Scientist: The target is the cobalt-zinc-cadmium resistance protein CzcD from Luteococcus.

Target sequence: MTTELPLANQSGGCGCGHEHEIEVPTLVAGQIPHAVRHGAIIGALGQLPSGGRMDLVAPHVPTPLLDQIEQLFPGVYSTQVIDPTPQAYRIRFTKA

Starting minibinder sequence: MTKREVIEMMIAAAERLIAEIGEGSPSGRAMRRALDEMRRIRDSPEINLGLAVGALVEAFMEMSDEDRERARALFRDALRAYLRYQAENPNN

The two are predicted to dock like this:
């Protein structure tokens, strides 16, 4: 069983930085063991500062999870699906 | 407020919900599983509040809309305490 929580990893270090493009911490759902997946996602969201962002990469939009997060923490997180393709979704959370 | 105090509030809310709806329904059985997991987390060497909230989310996905609405009311204070704890104790 492999568990990776690469919260601080930044993707590709392109040196062309422009304006304040800050790399967003990214979790890949498929790399988190099923038994702890929701807890790991929730824990990472809880550690975000106000205005902080985190991405979740998944093969499908996890609508049931997103619905429960909004019901449990109304108004705390907003979500945006970035790059919605049939093969992969990147869900960006922003903490209010 | 400490991690222990936060998870004890979560446990109390779960116990209250189970007392109200019983364990004869899918909702009650789901909350029982969350309660057992929360107690295990509380008794671990290092309390992980994110895992406790994750257990609650798992239960909510299996519960009826009516029981979820009641659960939201009962867990409101515990979840506010969780958010306050996280804001006051970022990544120590």

All structures and outcomes here are model predictions, untested by experiment.

The first design substitutes Arg68 to Tyr, Leu79 to Phe and Tyr82 to Leu in the binder's fourth helix. How does it fare?

Colleague: It greatly underperforms the parent, the best design so far, in silico. The parent's Leu79 rests on target Leu72 and Phe73, Tyr82 also meets that Phe73, and Arg68 grazes target Gln68 and Gln71. Moving bulk around may spoil this hydrophobic fit, but the variant has no reliable placement to inspect.

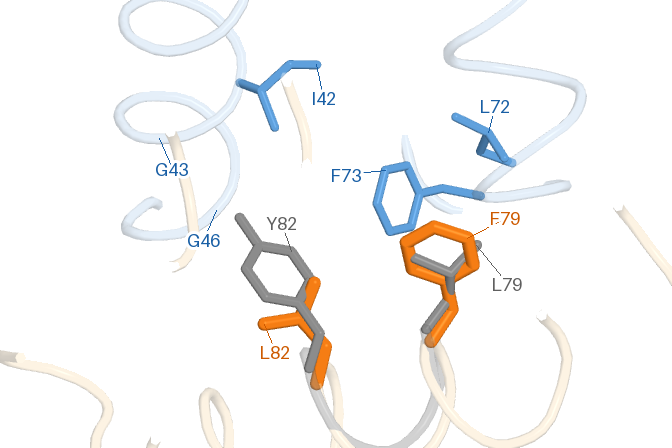
Binder Tyr82 to Leu and Leu79 to Phe, overlaid on the parent's pose, with old side chains gray, new ones orange and target residues, including Leu72 and Phe73, blue. Throughout, dashed lines are the polar contacts of just the one model drawn; the description keeps to bonds found in a majority of the models.

Scientist: What about Arg68 to Tyr with Leu83 to Gln and Gln86 to Lys?

Colleague: That is computed to be highly unfavorable. In the parent, Leu83 touches target Phe73 and Gln86 lies against target Gly46. No dependable complex emerges. A polar amide may be a poor partner for the aromatic ring, though any of the substitutions could be responsible.

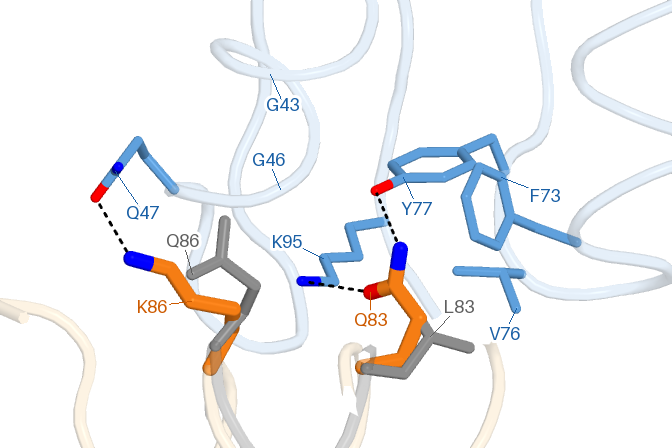
Binder Leu83 to Gln and Gln86 to Lys, with target Gly46 and Phe73.

Scientist: In the third helix, what do Gly50 to Gln and Gly54 to Leu do?

Colleague: They are predicted to be severely damaging, leaving the binding mode uncertain. Both binder glycines skim the target helix around Gly39 and Ile42. Glycine lets helices approach closely, so added side chains may hold them apart.

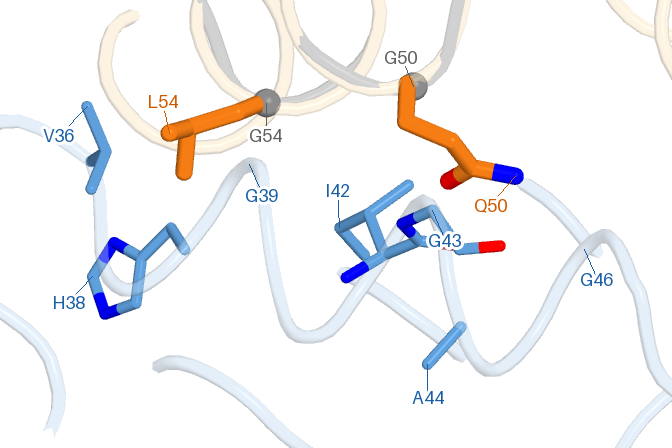
Binder Gly50 to Gln and Gly54 to Leu, overlaid on the parent's pose near target Gly39, Ile42 and Gly43.

Scientist: And Leu51 to Asp, Val57 to Ser and Arg68 to Leu?

Colleague: This design underperforms by a wide margin in silico. The parent's Leu51 covers target Gly39, and Val57 brushes target Ile42, Leu65, Gln68 and Leu72. The new contacts are unresolved, but placing polar groups against a largely nonpolar surface could be costly.

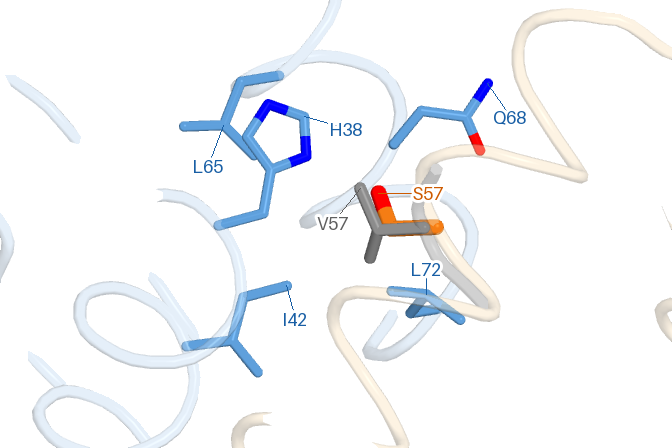
Binder Val57 to Ser among target Ile42, Leu65, Gln68 and Leu72.

Scientist: How about Ala55 to Ile with Gln86 to Tyr?

Colleague: The pair is computed to be strongly unfavorable. Binder Ala55 has no consistent target contact, while Gln86 meets target Gly46. Both positions gain bulk, but with no credible docking the contacts offer no explanation.

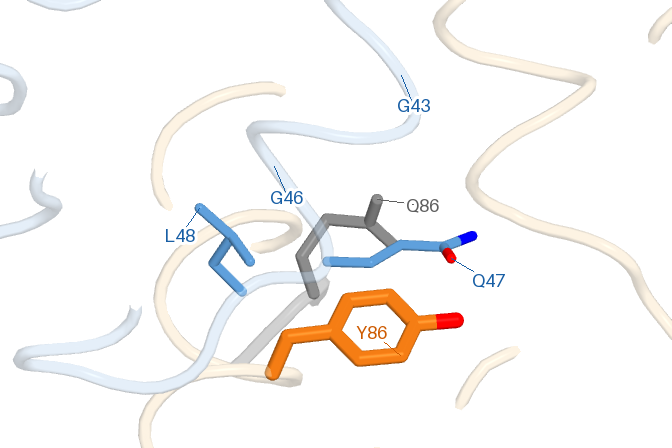
Binder Gln86 to Tyr beside target Gly43, Gly46 and Gln47.

Scientist: Suppose we take Gly50 to His and Arg72 to His.

Colleague: Heavy damage is predicted, and the binder finds no convincing position. The parent's Arg72 lies against target Gln71 and hydrogen-bonds to it. The shorter histidine may not reach that far, and a ring at binder position 50 may crowd target Gly39 and Gly43.

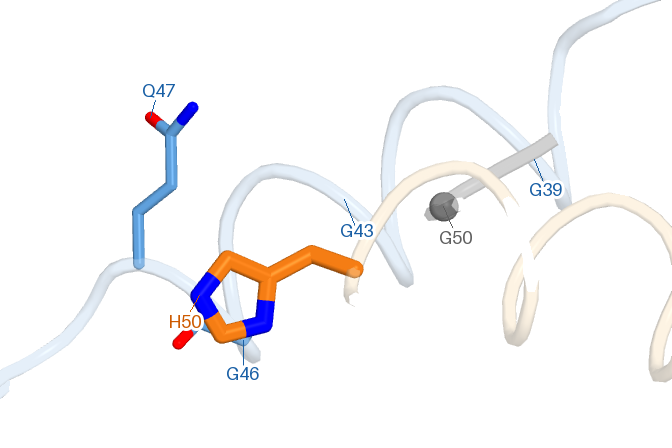
Binder Gly50 to His facing target Gly39 and Gly43.

Scientist: What happens with Glu58 to Thr and Met61 to Trp?

Colleague: In silico they underperform badly. The parent's Glu58 hydrogen-bonds to target His38, while Met61 nestles among target His38, Pro64 and Leu65. Threonine drops the carboxylate and tryptophan may be oversized, though no trustworthy complex is available to confirm either idea.

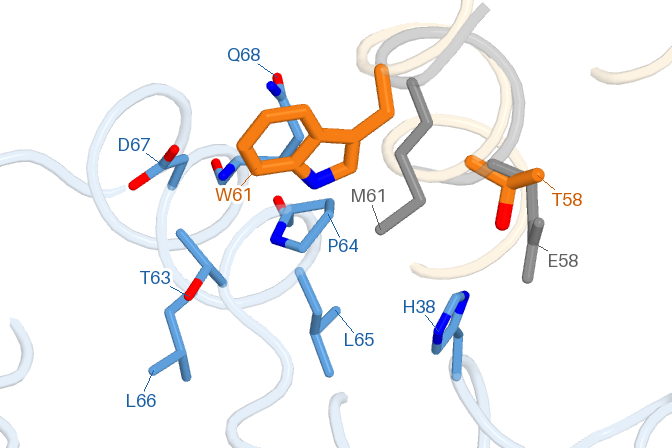
Binder Met61 to Trp and Glu58 to Thr, overlaid on the parent's pose near target His38, Pro64 and Leu65.

Scientist: And Gly50 to Thr, Gln86 to His and, in the binder's terminal loop, Asn91 to Gln?

Colleague: That combination is computed to be unfavorable. Binder Thr50 now presses on target Gly43, and His86 retains the contact with target Gly46. However, binder Leu51 leaves target Gly39, and Gln91 loses the asparagine's faint touch on target Gln47. Threonine may gain its own contact at its neighbor's expense.

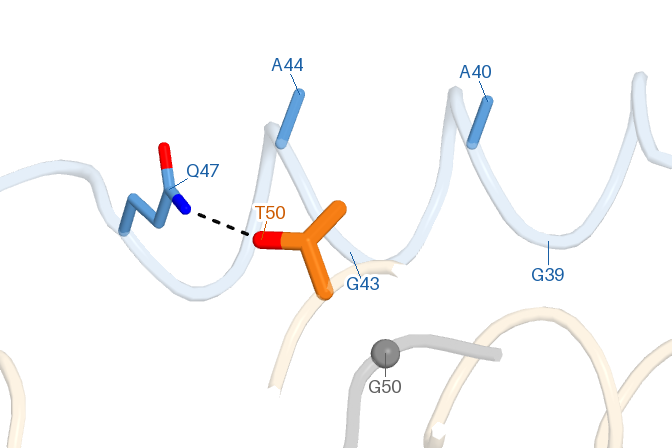
Binder Gly50 to Thr beside target Gly39 and Gly43.

Scientist: What is the result of Leu51 to Ile with Gln86 to Arg?

Colleague: It is predicted to be very damaging. The parent's residues meet target Gly39 and Gly46, respectively, whereas the variant has no well-defined pose. Isoleucine branches nearer the backbone and arginine adds charge, but their effects cannot be separated.

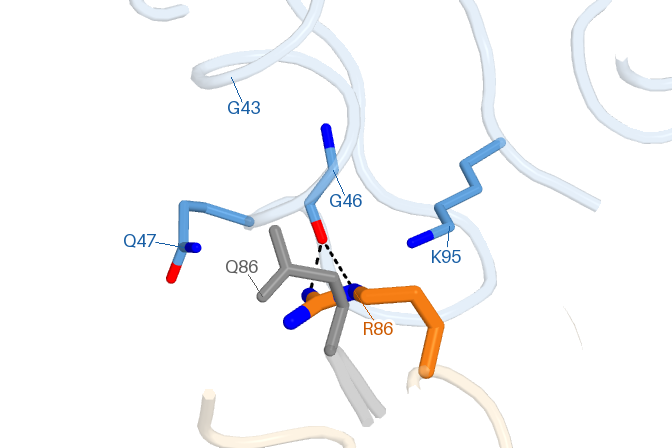
Binder Gln86 to Arg near target Gly46 and Gln47.

Scientist: How do Gly50 to Tyr and Glu58 to Asn compare?

Colleague: They substantially underperform the parent in silico, with no secure placement. Tyrosine puts a large ring where the binder passes close to target Gly39 and Gly43, and asparagine offers target His38 a shorter, neutral partner. Either might hurt.

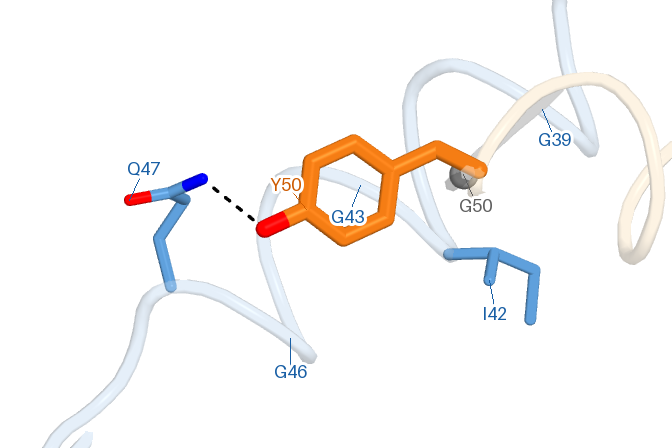
Binder Gly50 to Tyr with target Gly39, Ile42 and Gly43.

Scientist: And Gly50 to Met with Asn91 to His?

Colleague: The computed effect is sharply unfavorable, and the arrangement is again uncertain. The parent's Asn91 only grazes target Gln47, so I suspect binder position 50 more. Even flexible methionine may lack room opposite the target's glycines.

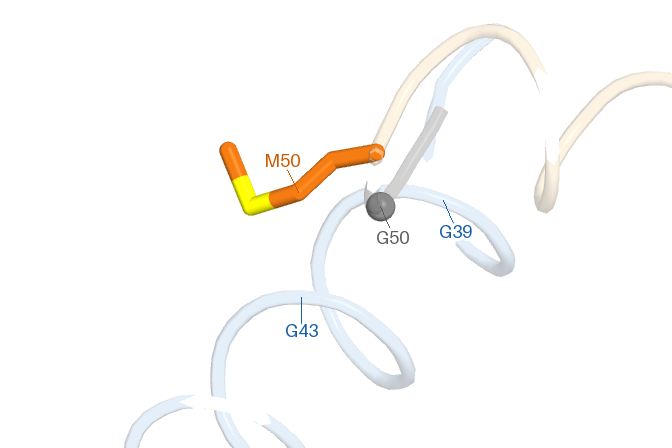
Binder Gly50 to Met opposite target Gly39 and Gly43.

Scientist: What about Leu51 to Trp, Met61 to His and Leu83 to Gln?

Colleague: Together they are predicted to be deeply damaging. They replace nonpolar side chains that touch target Gly39, the patch around target Pro64, and target Phe73, respectively. Extra bulk at the first or polarity at the others could explain why no reliable complex forms in the model.

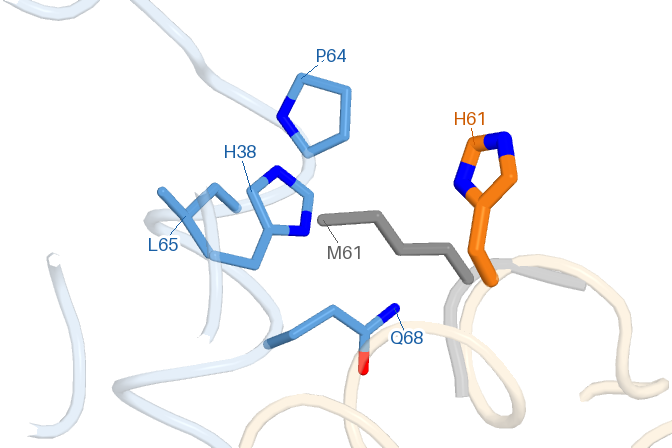
Binder Met61 to His among target His38, Pro64, Leu65 and Gln68.

Scientist: What do Glu58 to Asp and Met61 to Phe give?

Colleague: This design greatly outperforms the parent in silico and becomes the new parent. Binder Asp58 preserves the hydrogen bond to target His38, with less packing against it. Phe61 keeps methionine's contacts with target His38 and Pro64, exchanging Leu65 for Gln68. A flat, nonpolar ring beside a short carboxylate may suit this site, although neither substitution earns the credit alone.

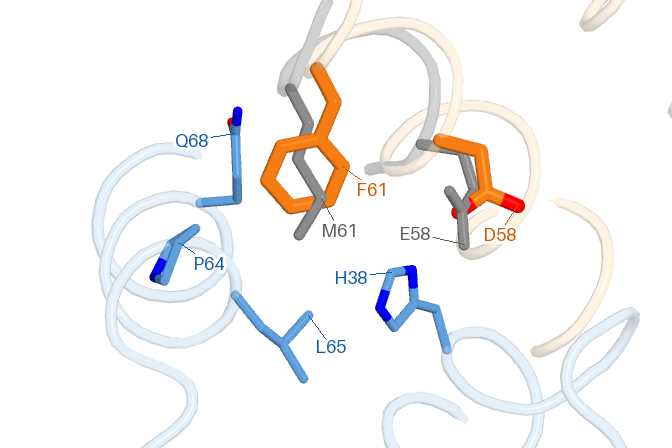
Binder Met61 to Phe and Glu58 to Asp, with target His38, Pro64, Leu65 and Gln68.

Scientist: On that parent, how do Val53 to Phe and Gly54 to Leu fare?

Colleague: They are computed to be highly unfavorable. The parent's Val53 sits against target Ile42 and Phe73, and Gly54 skims target His38, Gly39 and Ile42. Enlarging both may overfill the space, which would fit the lack of a dependable pose.

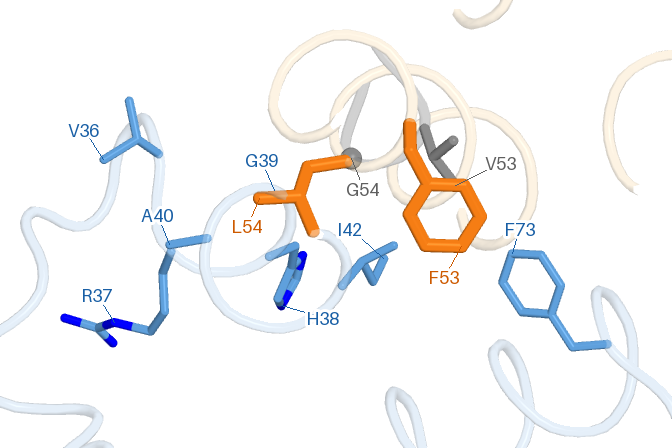
Binder Val53 to Phe and Gly54 to Leu, overlaid on the parent's pose near target Gly39, Ile42 and Phe73.

Scientist: And Leu51 to Phe with Ala87 to Pro?

Colleague: That design underperforms in silico. Binder Leu51 covers target Val36 and Gly39 in this parent, while Phe51 covers Gly39 and Ala40. Pro87 gives up alanine's light touch on target Gly46 and Lys95, and binder Gln86 loses Gly46 too. Proline lacks a backbone hydrogen-bond donor and may distort the end of the fourth helix.

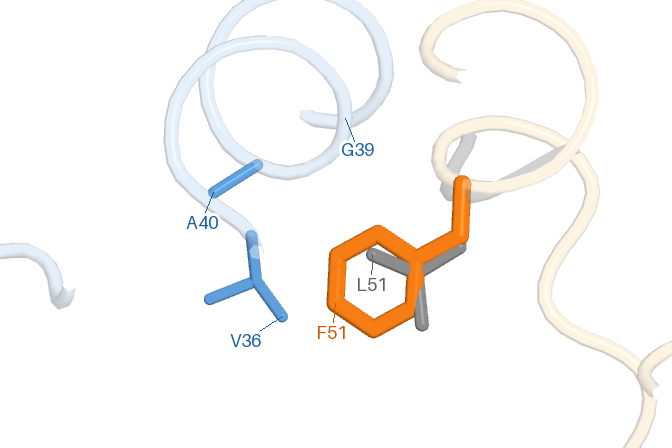
Binder Leu51 to Phe beside target Val36, Gly39 and Ala40.

Scientist: What about Leu51 to Tyr, Val53 to Asn and the loop substitution Pro90 to Phe?

Colleague: The set is predicted to be severely damaging, with no clear binding mode. The parent's Pro90 hardly meets target Gln47. Likelier causes are a polar amide replacing valine against target Ile42 and Phe73, or tyrosine fitting poorly over target Val36 and Gly39.

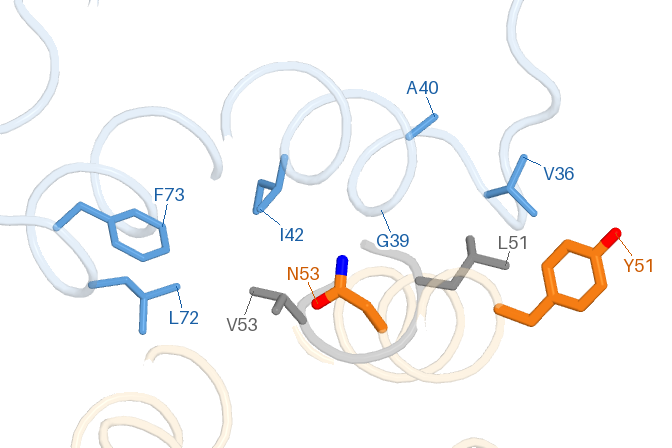
Binder Leu51 to Tyr and Val53 to Asn, with target Val36, Gly39, Ile42 and Phe73.

Scientist: And Leu51 to Met, Gly54 to Phe and Phe60 to Trp?

Colleague: These are computed to be strongly unfavorable. Binder Trp60 retains contact with target Gln68 and Leu72 and adds a hydrogen bond to that Gln68. Phe54 takes over target Val36 and Gly39, leaving Met51 without a stable partner. The binder shifts, Val53 leaves target Ile42 and Phe73, and Asp58 loses its bond to target His38. The new contacts apparently do not repay those losses.

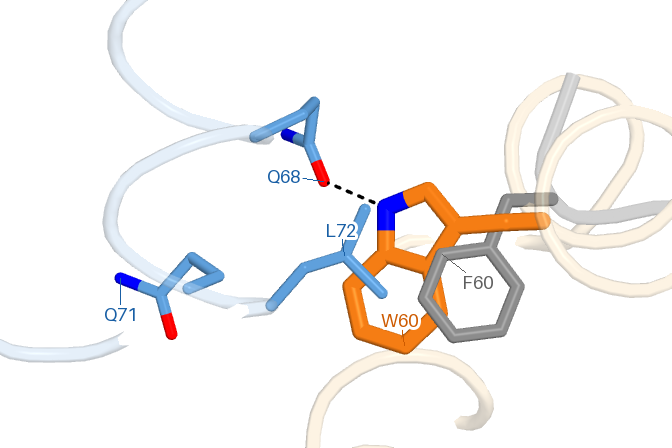
Binder Phe60 to Trp near target Gln68 and Leu72, with the parent overlaid on the new pose.

Scientist: How about Phe60 to Leu, Tyr82 to Phe and Gln86 to Met?

Colleague: They are predicted to be advantageous, so this design becomes the parent. Binder Leu60 still meets target Gln68 and Leu72. Phe82 gives up the tyrosine's hydrogen bond to the backbone of target Ile42, but stays against target Ile42 and Phe73 and adds Gly46. Met86 reaches target Gly43 as well as Gly46 and Gln47, while binder Val53 loses target Phe73. Broader nonpolar coverage of the glycine-rich helix may outweigh the losses, though no substitution is isolated.

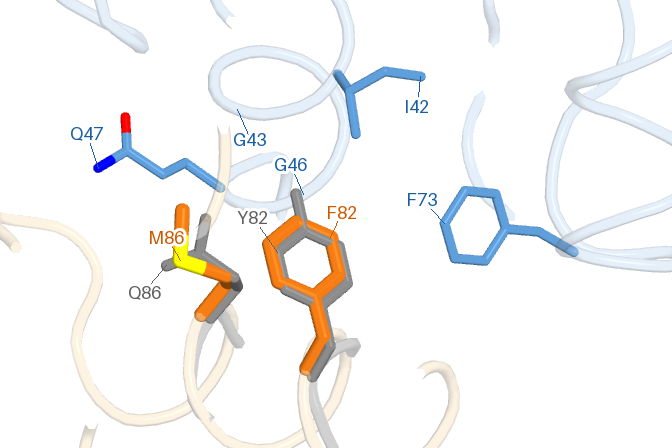
Binder Tyr82 to Phe and Gln86 to Met against target Ile42, Gly43, Gly46, Gln47 and Phe73.

Scientist: What do Leu79 to Trp and Pro90 to His do?

Colleague: They underperform drastically in silico, without a credible pose. The parent's Leu79 fits against target Leu72 and Phe73, while Pro90 only brushes target Gln47. As with phenylalanine earlier, a ring at binder position 79 may be too bulky.

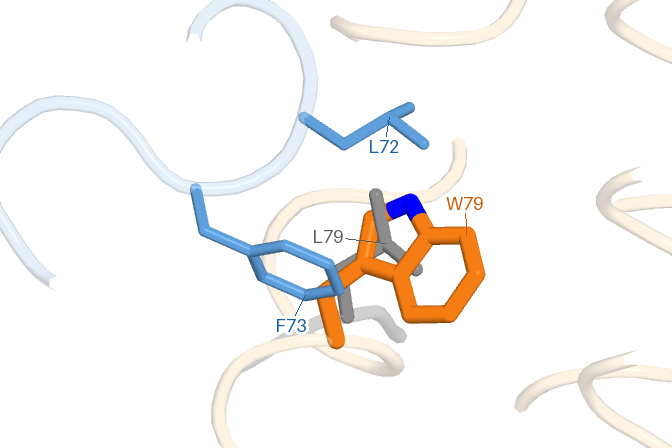
Binder Leu79 to Trp beside target Leu72 and Phe73.

Scientist: Which design is best overall?

Colleague: The one carrying Glu58 to Asp, Phe60 to Leu, Met61 to Phe, Tyr82 to Phe and Gln86 to Met. It far outperforms the starting binder in silico, with a confidently predicted interface.

Final sequence: MTKREVIEMMIAAAERLIAEIGEGSPSGRAMRRALDEMRRIRDSPEINLGLAVGALVDALFEMSDEDRERARALFRDALRAFLRYMAENPNN

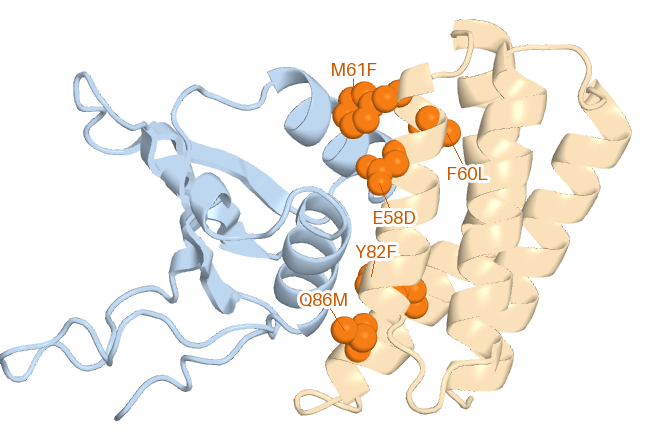
The final complex, with the target pale blue, the binder pale orange and side chains differing from the start as orange spheres.

Scientist: So what does this target want from a binder?

Colleague: The predictions favor a mostly nonpolar face on the third and fourth helices. Binder Leu60, Leu79, Phe82 and Leu83 cover the target's Leu72 and Phe73 patch. Leu51 and Val53 meet target Val36, Gly39 and Ile42, while Phe82 and flexible Met86 lie along the target helix around Gly46.

At target His38, they favor the binder's short, acidic Asp58, flanked by Val57 and aromatic Phe61, which also covers target Pro64. The binder's long Arg72 supplies a hydrogen bond to target Gln71.

They also favor keeping glycine at binder positions 50 and 54 and leucine at 51, since every design replacing one of them underperforms in silico. Rings at binder position 79 and polar residues at 53, 57 or 83 look best avoided too. Because substitutions always come in groups, each of these single-position preferences remains an inference.